The target was an antitoxin SocA-like Panacea domain-containing protein from Alphaproteobacteria.

Target sequence: MYGYKERKAAQVAAFFAQKEQGSINVLKLAKLLYLTERESMMRFDEPMFFDRLVSMDHGPVTSIALNQVNGLSQSTYWDAYIVGRTGYDINSLEGLAAESLNELSKADLRILEDLWNLFGAMSQYQLRDWTHANCPEWENPHGSSEPIPHDRVFKFLGKEHADLLSEAVLAYRAKAQMLEASC

Starting nanobody binder, numbered sequentially like the target: QWQLVESGGGLVQAGGSLRLSCTASGFTISTYILGWYRQTAGNEREWVAFINSRGKTLYADSVKGRFTISRDNAKNTVYLQMNSLKPEDTAVYYCAAIPYYAGYRPSSSYIYWGQGTPVTVSS

Predicted starting complex, target first:
């Protein structure tokens, strides 16, 4: 997906894995990655790492990061932060220092800390149920997957100009596509 | 100025009951997700319960069946009924309000936290 900030997404995943002493459940991580995008959209009118938002049976996800977490796509930057999956657990790189998460601004870190304060003690199933109940942009895909348009998220977040904010996401992706083509 | 104020904490014998209240001022809770958290010295804050604007509830496994969260939008208040209290329930209890629906303005501090009410359960 054009404009996807892979290194930033990996650092967000590493942040949450470090909160669980370097190993976090994959379903819980998937919900926290989605909620990170959603909270950035709430606070700053744009997603944090510009992933693709998707409804799945177990709640909303950021689908590119989820594929990378599951080892289903090639990654240039992901392996610097996430070393792999053991069963249902995602492991961050051993000895990863907090200052190495240099794609995360102070505002980004405040979002991540606030999300951990709210949700860090929930099980993966409690957090899934929370997203089903409290993310109305999620629609049950009945065994498939369904895109969540950014304008739908902005609308449910109560944004006065949800269409314009969604167009800004598309403009950012179009700019990223142009820059890749000129390389 | 908006705030959340907890009350109803205190000292209680194991097996006893307490009802915590949390009243909002400066905003209305009707569209907010409301929660209870607790904290012991030297530990991170632990989630206890949530209730959303439609009345859907979620509970931590350690309190399920013993604690009940409820809301009274007319009184701008969220409650935590705590039954069958154990010494391990001893903590400072905090309420939180999380914006959920349209019309809430973005800022860096969208989560409202109370000041806390201490609960001590003696064995």
């Amino acid at each position: 997906m054009y404009g996807y900030k892979e290194r930033k997404a990996a650092q967000v995943a590493a942040f949450f894995a470090q909160k669980e002493q370097g190993s976090i459940n994959v379903l819980k991580l998937a919900k926290l990655l989605y909620l990170t995008e959603r909270e950035s959209m709430m606070r700053f009118d744009e997603p944090m790492f510009f992933d693709r938002l998707v409804s799945m049976d177990h709640g909303p996800v950021t689908s590119i990061a989820l594929n990378q977490v599951n080892g289903l796509s090639q990654s240039t930057y992901w392996d610097a932060y996430i070393v792999g999956r053991t069963g249902y657990d995602i492991n961050s790189l051993e000895g990863l220092a907090a200052e190495s998460l240099n794609e995360l601004s102070k505002a980004d870190l405040r979002i991540l800390e606030d999300l951990w304060n709210l949700f860090g003690a929930m099980s993966q199933y409690q957090l899934r149920d929370w997203t089903h109940a409290n993310c109305p942009e999620w629609e049950n895909p009945h065994g498939s997957s369904e895109p969540i348009p950014h304008d739908r998220v902005f609308k449910f977040l109560g944004k006065e100009h949800a269409d314009l904010l969604s167009e800004a996401v598309l403009a950012y992706r179009a700019k990223a596509q142009m820059l890749e083509a000129s390389c | 100025q908006w705030q959340l104020v907890e009350s109803g904490g205190g000292l209680v014998q194991a097996g006893g009951s307490l009802r915590l209240s949390c009243t909002a001022s400066g905003f209305t809770i009707s569209t907010y997700i409301l929660g209870w958290y607790r904290q012991t010295a030297g530990n991170e804050r632990e989630w206890v319960a949530f209730i959303n604007s439609r009345g859907k509830t979620l509970y931590a496994d350690s309190v399920k069946g013993r604690f009940t969260i409820s809301r009274d939008n007319a009184k701008n208040t969220v409650y935590l009924q705590m039954n069958s209290l154990k010494p391990e329930d001893t903590a400072v209890y905090y309420c939180a309000a999380i914006p959920y629906y349209a019309g809430y303005r973005p800022s860096s501090s969208y989560i409202y936290w109370g000041q806390g009410t201490p609960v001590t359960v003696s064995s």

All structures and binding changes described here were predicted by computation, not measured.

## Step 1: S108→G and Y110→N

In the binder's CDR3 loop, S108 hydrogen-bonded to target R110, and Y110 lay against target R43. Replacing them with glycine and asparagine was favored by the calculation, and the double mutant became the running best. Neither new residue made a lasting contact. The binder shifted, and its I111 left target D114. These losses did not explain the gain, and neither mutation could be credited alone.

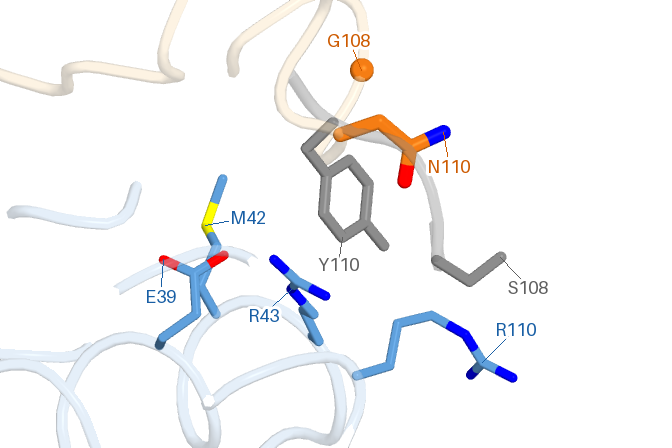
S108→G and Y110→N, with old side chains in gray, new ones in orange, and target E39, M42, R43 and R110 in blue. Each close-up shows one of several predicted models, with close polar atoms joined by dashes; the text follows the consensus of the predictions, so the two can differ.

## Step 2: I33→T and S109→I

Binder I33, in CDR1, rested on target W130 and N134, while S109, in CDR3, grazed target M42. The variant was a far poorer predicted binder and was dropped. It could not be placed reliably on the target. A smaller, polar threonine may have covered the tryptophan poorly, although the added bulk at 109 could also have mattered.

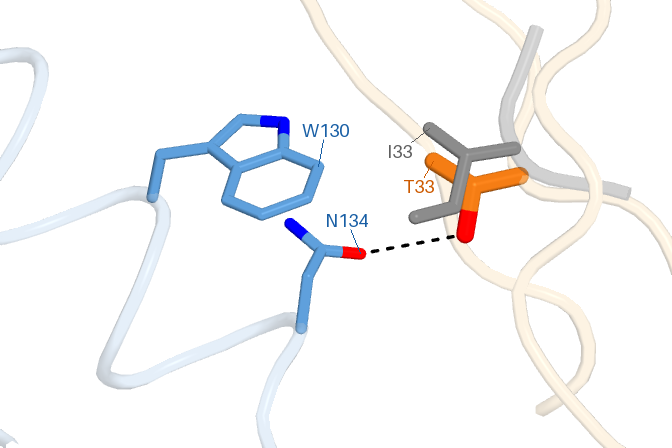
I33→T beside target W130 and N134.

## Step 3: Y101→F

This mutation removed the hydroxyl from binder Y101, a CDR3 residue lying against target L157. The predicted effect was negative, so tyrosine stayed. Phenylalanine only brushed target P136 and F156, and binder N52 lost its hydrogen bond to the backbone of target A133. A polar tip may have helped orient the side chain at 101.

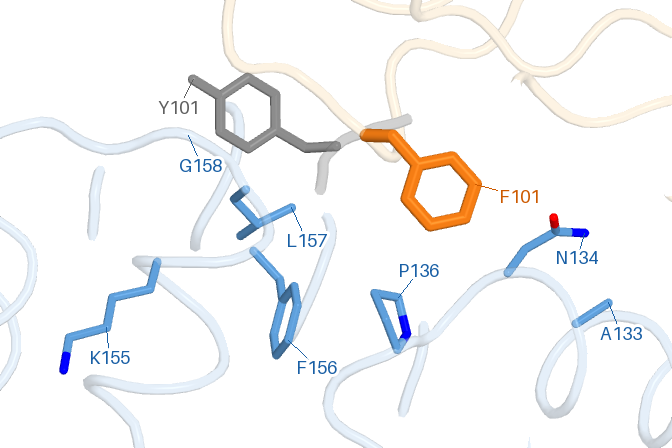
Y101→F with target P136, F156 and L157.

## Step 4: N52→V

In CDR2, binder N52 hydrogen-bonded to target N134 and to the backbone of target A133. Valine was predicted to diminish binding sharply and was not kept. No dependable arrangement of the complex emerged. Valine is close to asparagine in size, but its side chain cannot form hydrogen bonds, so the missing amide was the likely cause.

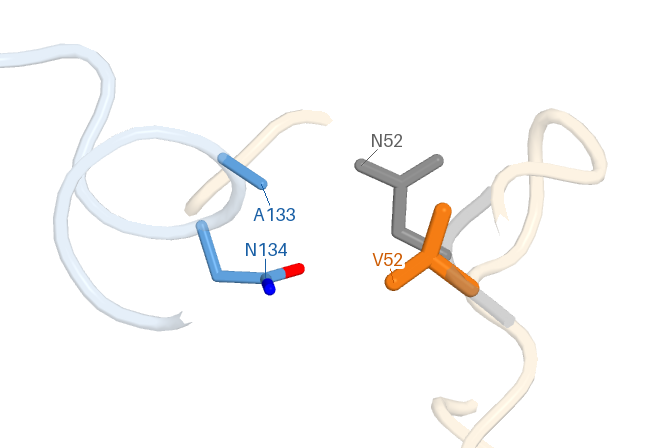
N52→V beside target A133 and N134.

## Step 5: F50→Y

Binder F50, also in CDR2, sat among target F119, M122 and W130. Adding a hydroxyl to its ring was strongly disfavored by the calculation, and the running best stood. The variant's position on the target was uncertain. These largely nonpolar neighbors probably offered the hydroxyl too little room, or no partner to replace the water it would shed.

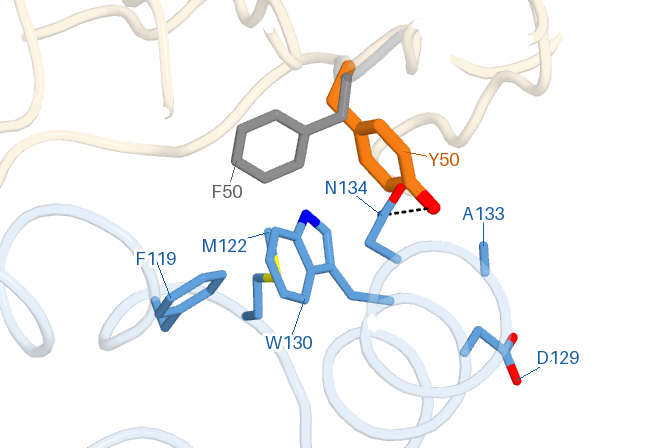
F50→Y with target F119, M122 and W130.

## Step 6: Y101→I and P106→F

Within the binder's CDR3, Y101 leaned on target L157, and P106 lightly touched target M42 and L157. The double mutant underperformed badly in silico and was set aside. It had no trustworthy bound structure. Isoleucine lacked tyrosine's reach and polar end, while replacing proline could have reshaped the loop, but the two effects could not be separated.

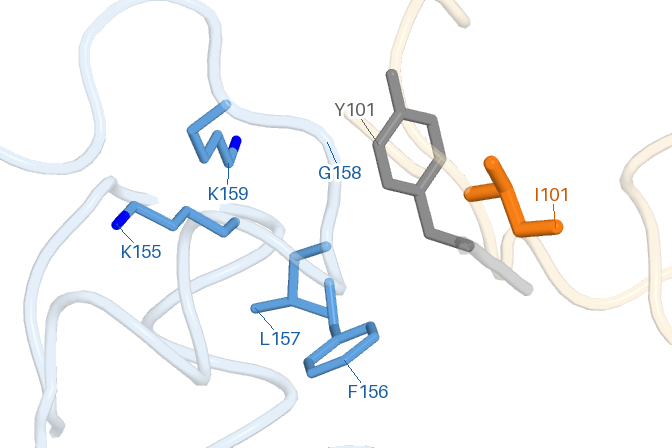
Y101→I beside target residues K155 to K159.

## Step 7: K56→I and A102→I

Isoleucine replaced both binder K56, a CDR2 residue resting on target A133, and binder A102, a CDR3 residue skimming target F156. The predicted effect was strongly negative, and neither mutation was retained. The model found no convincing placement. Branched side chains may have fitted poorly in place of the flexible lysine, the small alanine or both.

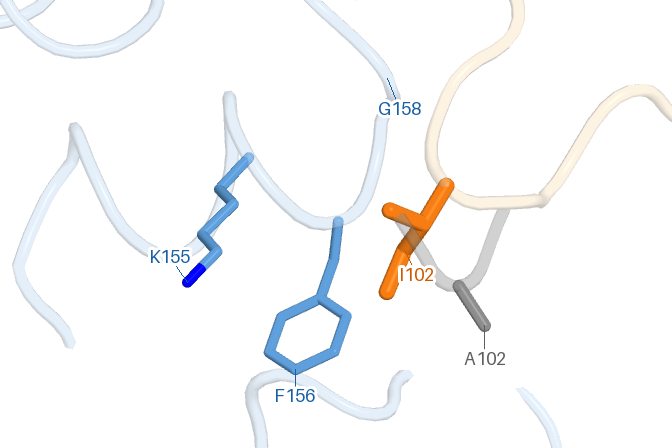
A102→I, overlaid on the earlier design's pose, with target K155, F156 and G158.

## Step 8: R105→L

Binder R105, in CDR3, formed a salt bridge with target E160. With leucine there, the design was a much poorer predicted binder, so arginine remained. The bound geometry became uncertain. Leucine cannot pair with a carboxylate, which suggested that arginine's charge or polar reach helped hold the loop against the target.

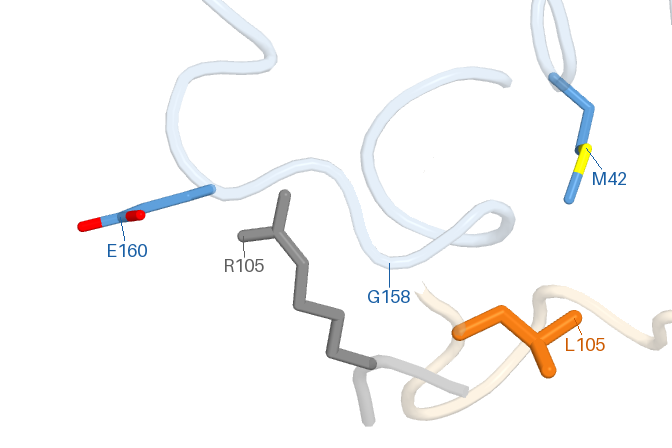
R105→L with target M42, G158 and E160.

## Step 9: G108→I

The glycine introduced into CDR3 in step 1 had no persistent target contact. Isoleucine in its place underperformed in silico and was not carried forward. It also found no steady partner, and the binder shifted. Binder Y100 gained a hydrogen bond to the backbone of target N134, while framework W113 came away from target L118. The cost was probably indirect, perhaps through a more restricted loop backbone.

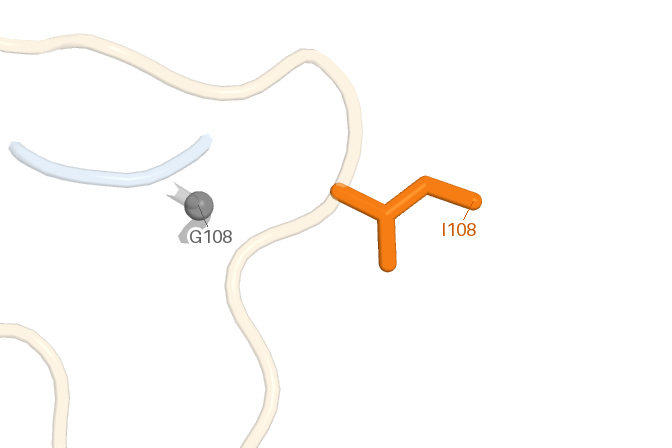
G108→I, with the old binder overlaid on the new pose and no target residue near enough to draw.

## Step 10: Y101→S and R105→L

Two CDR3 residues changed together: Y101, which contacted target L157, and R105, the partner of target E160. The calculation strongly disfavored the pair, leaving the running best unchanged. No reliable complex was obtained. Because R105→L had been very damaging alone, this step said little about serine at 101.

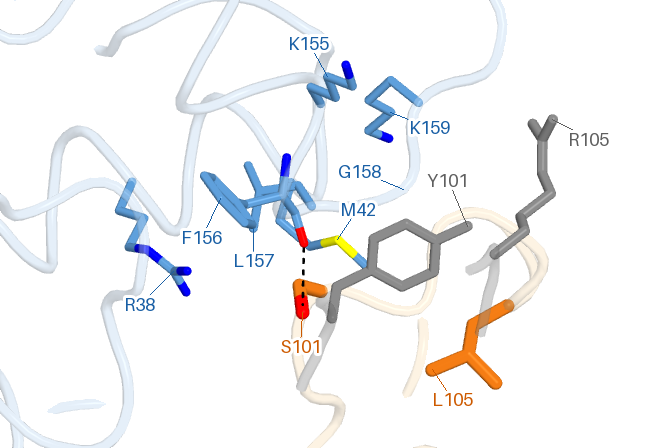
Y101→S and R105→L with target R38, M42 and K155 to K159.

## Step 11: I111→V

Binder I111, late in CDR3, lay against target L118. Shortening it by one carbon was predicted to diminish binding, and isoleucine was kept. The variant could not be positioned with confidence. Valine is also hydrophobic and branched, so the likely shortfall was its reach toward the leucine.

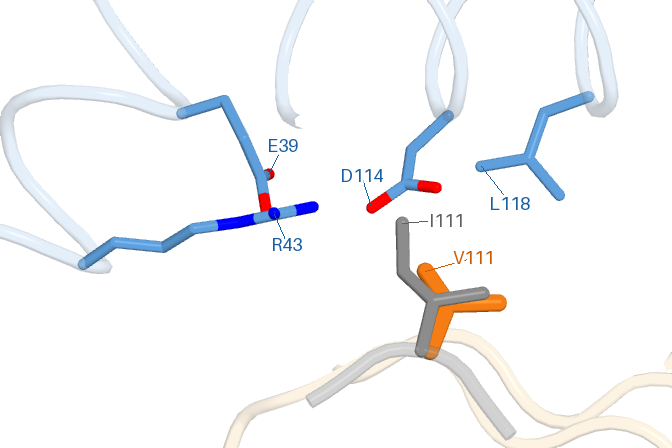
I111→V with target E39, R43, D114 and L118.

## Step 12: Y101→R

Arginine replaced binder Y101, whose ring rested on target L157. This variant outperformed the running best in silico and took its place. R101 made only glancing contacts with target M42 and K155 to G158, but neighboring binder A102 gained a backbone-to-backbone hydrogen bond with target L157.

Binder N52 lost its bond to target A133, as in step 3, so that loss could not account for the opposite outcomes. A long, flexible side chain with a polar end may have let CDR3 settle along the end of this target helix.

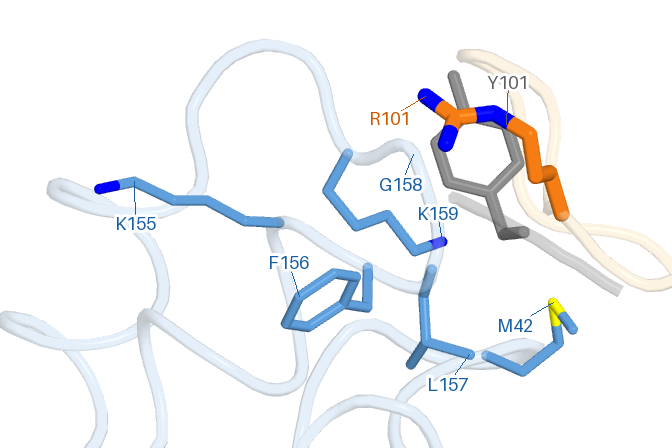
Y101→R with target M42 and K155 to K159.

## Step 13: L58→R and G108→Y

Binder L58, in CDR2, covered target D129 and W130, while G108, in CDR3, now just reached target R43. Together the mutations were predicted to diminish binding greatly, and both were discarded. No credible binding mode remained, so there was no evidence that arginine paired with target D129. Lost hydrophobic cover on the tryptophan or excess bulk at 108 could each have been responsible.

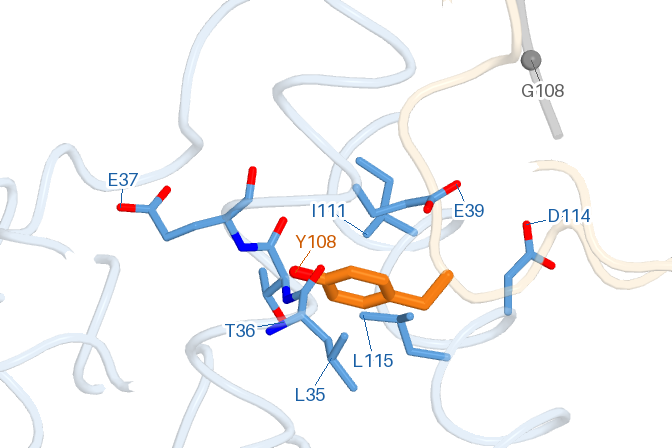
G108→Y, overlaid on the earlier design's pose, with target residues including L35, E39, D114 and L115.

## Step 14: Y100→V

Binder Y100, in CDR3, lay across target N134 and P136. Valine was predicted to boost binding and entered the running best. It only grazed target M42, F156 and L157, but binder N52 regained its hydrogen bond to the backbone of target A133, and binder R101 settled against target G158. The smaller residue probably helped by giving other side chains room to fit.

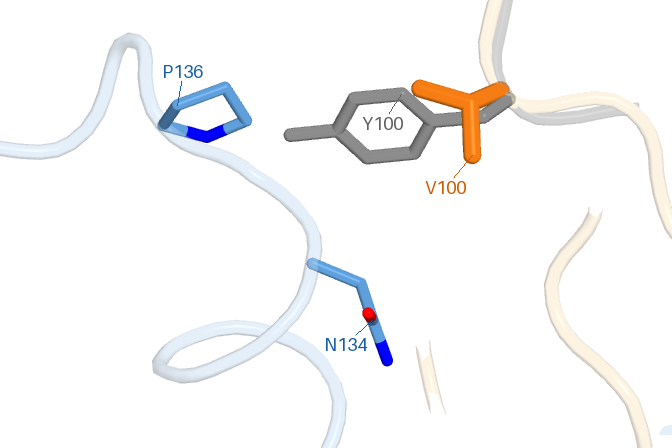
Y100→V beside target N134 and P136.

## Step 15: I98→F

Near the start of CDR3, binder I98 contacted target L118. Phenylalanine there was heavily disfavored by the calculation and was not adopted. The ring reached both L118 and W130 of the target. Binder R105 gained a salt bridge with target E39 and contact with target M42, but also approached the positive charge of target R43. That repulsion, or crowding by the ring, may have outweighed the added contacts.

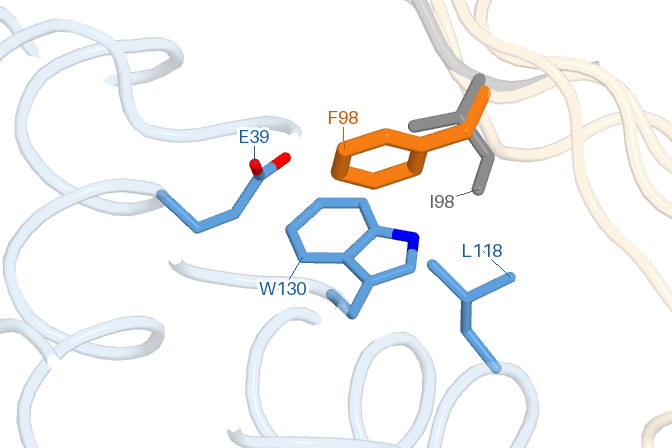
I98→F with target E39, L118 and W130.

## The final design and the target's preferences

The best design in the series carried Y100→V, Y101→R, S108→G and Y110→N. It was a far better predicted binder than the start, and its interface was modelled with confidence.

Final sequence: QWQLVESGGGLVQAGGSLRLSCTASGFTISTYILGWYRQTAGNEREWVAFINSRGKTLYADSVKGRFTISRDNAKNTVYLQMNSLKPEDTAVYYCAAIPVRAGYRPSGSNIYWGQGTPVTVSS

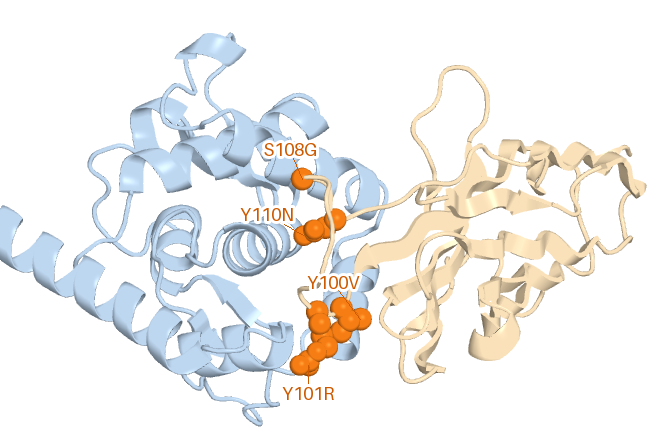
The final complex, with the target in pale blue, the binder in pale orange and the side chains that differ from the start as orange spheres.

The predictions favored closely fitted hydrophobic side chains around two helical target residues. Target W130 was covered by binder I33, F50 and L58, and target L118 by binder Y37, I98, I111 and W113. Nearby, binder W47 lay on target M122 and Q126, though it was never varied. Single mutations supported phenylalanine over tyrosine at 50, and isoleucine over a larger ring at 98 or a shorter valine at 111.

Around this core, the predictions favored an amide at binder 52 for hydrogen bonds to target A133 and N134. In CDR3, they preferred a compact valine at 100 and a long, polar-tipped arginine at 101, with the backbone of A102 bonded to target L157. Arginine was also preferred to leucine at 105, although its salt bridge was not among the final contacts. The changes to avoid, on these predictions, were nonpolar replacements at 52, 101 and 105, added bulk at 98 or 108, and new polarity against target W130.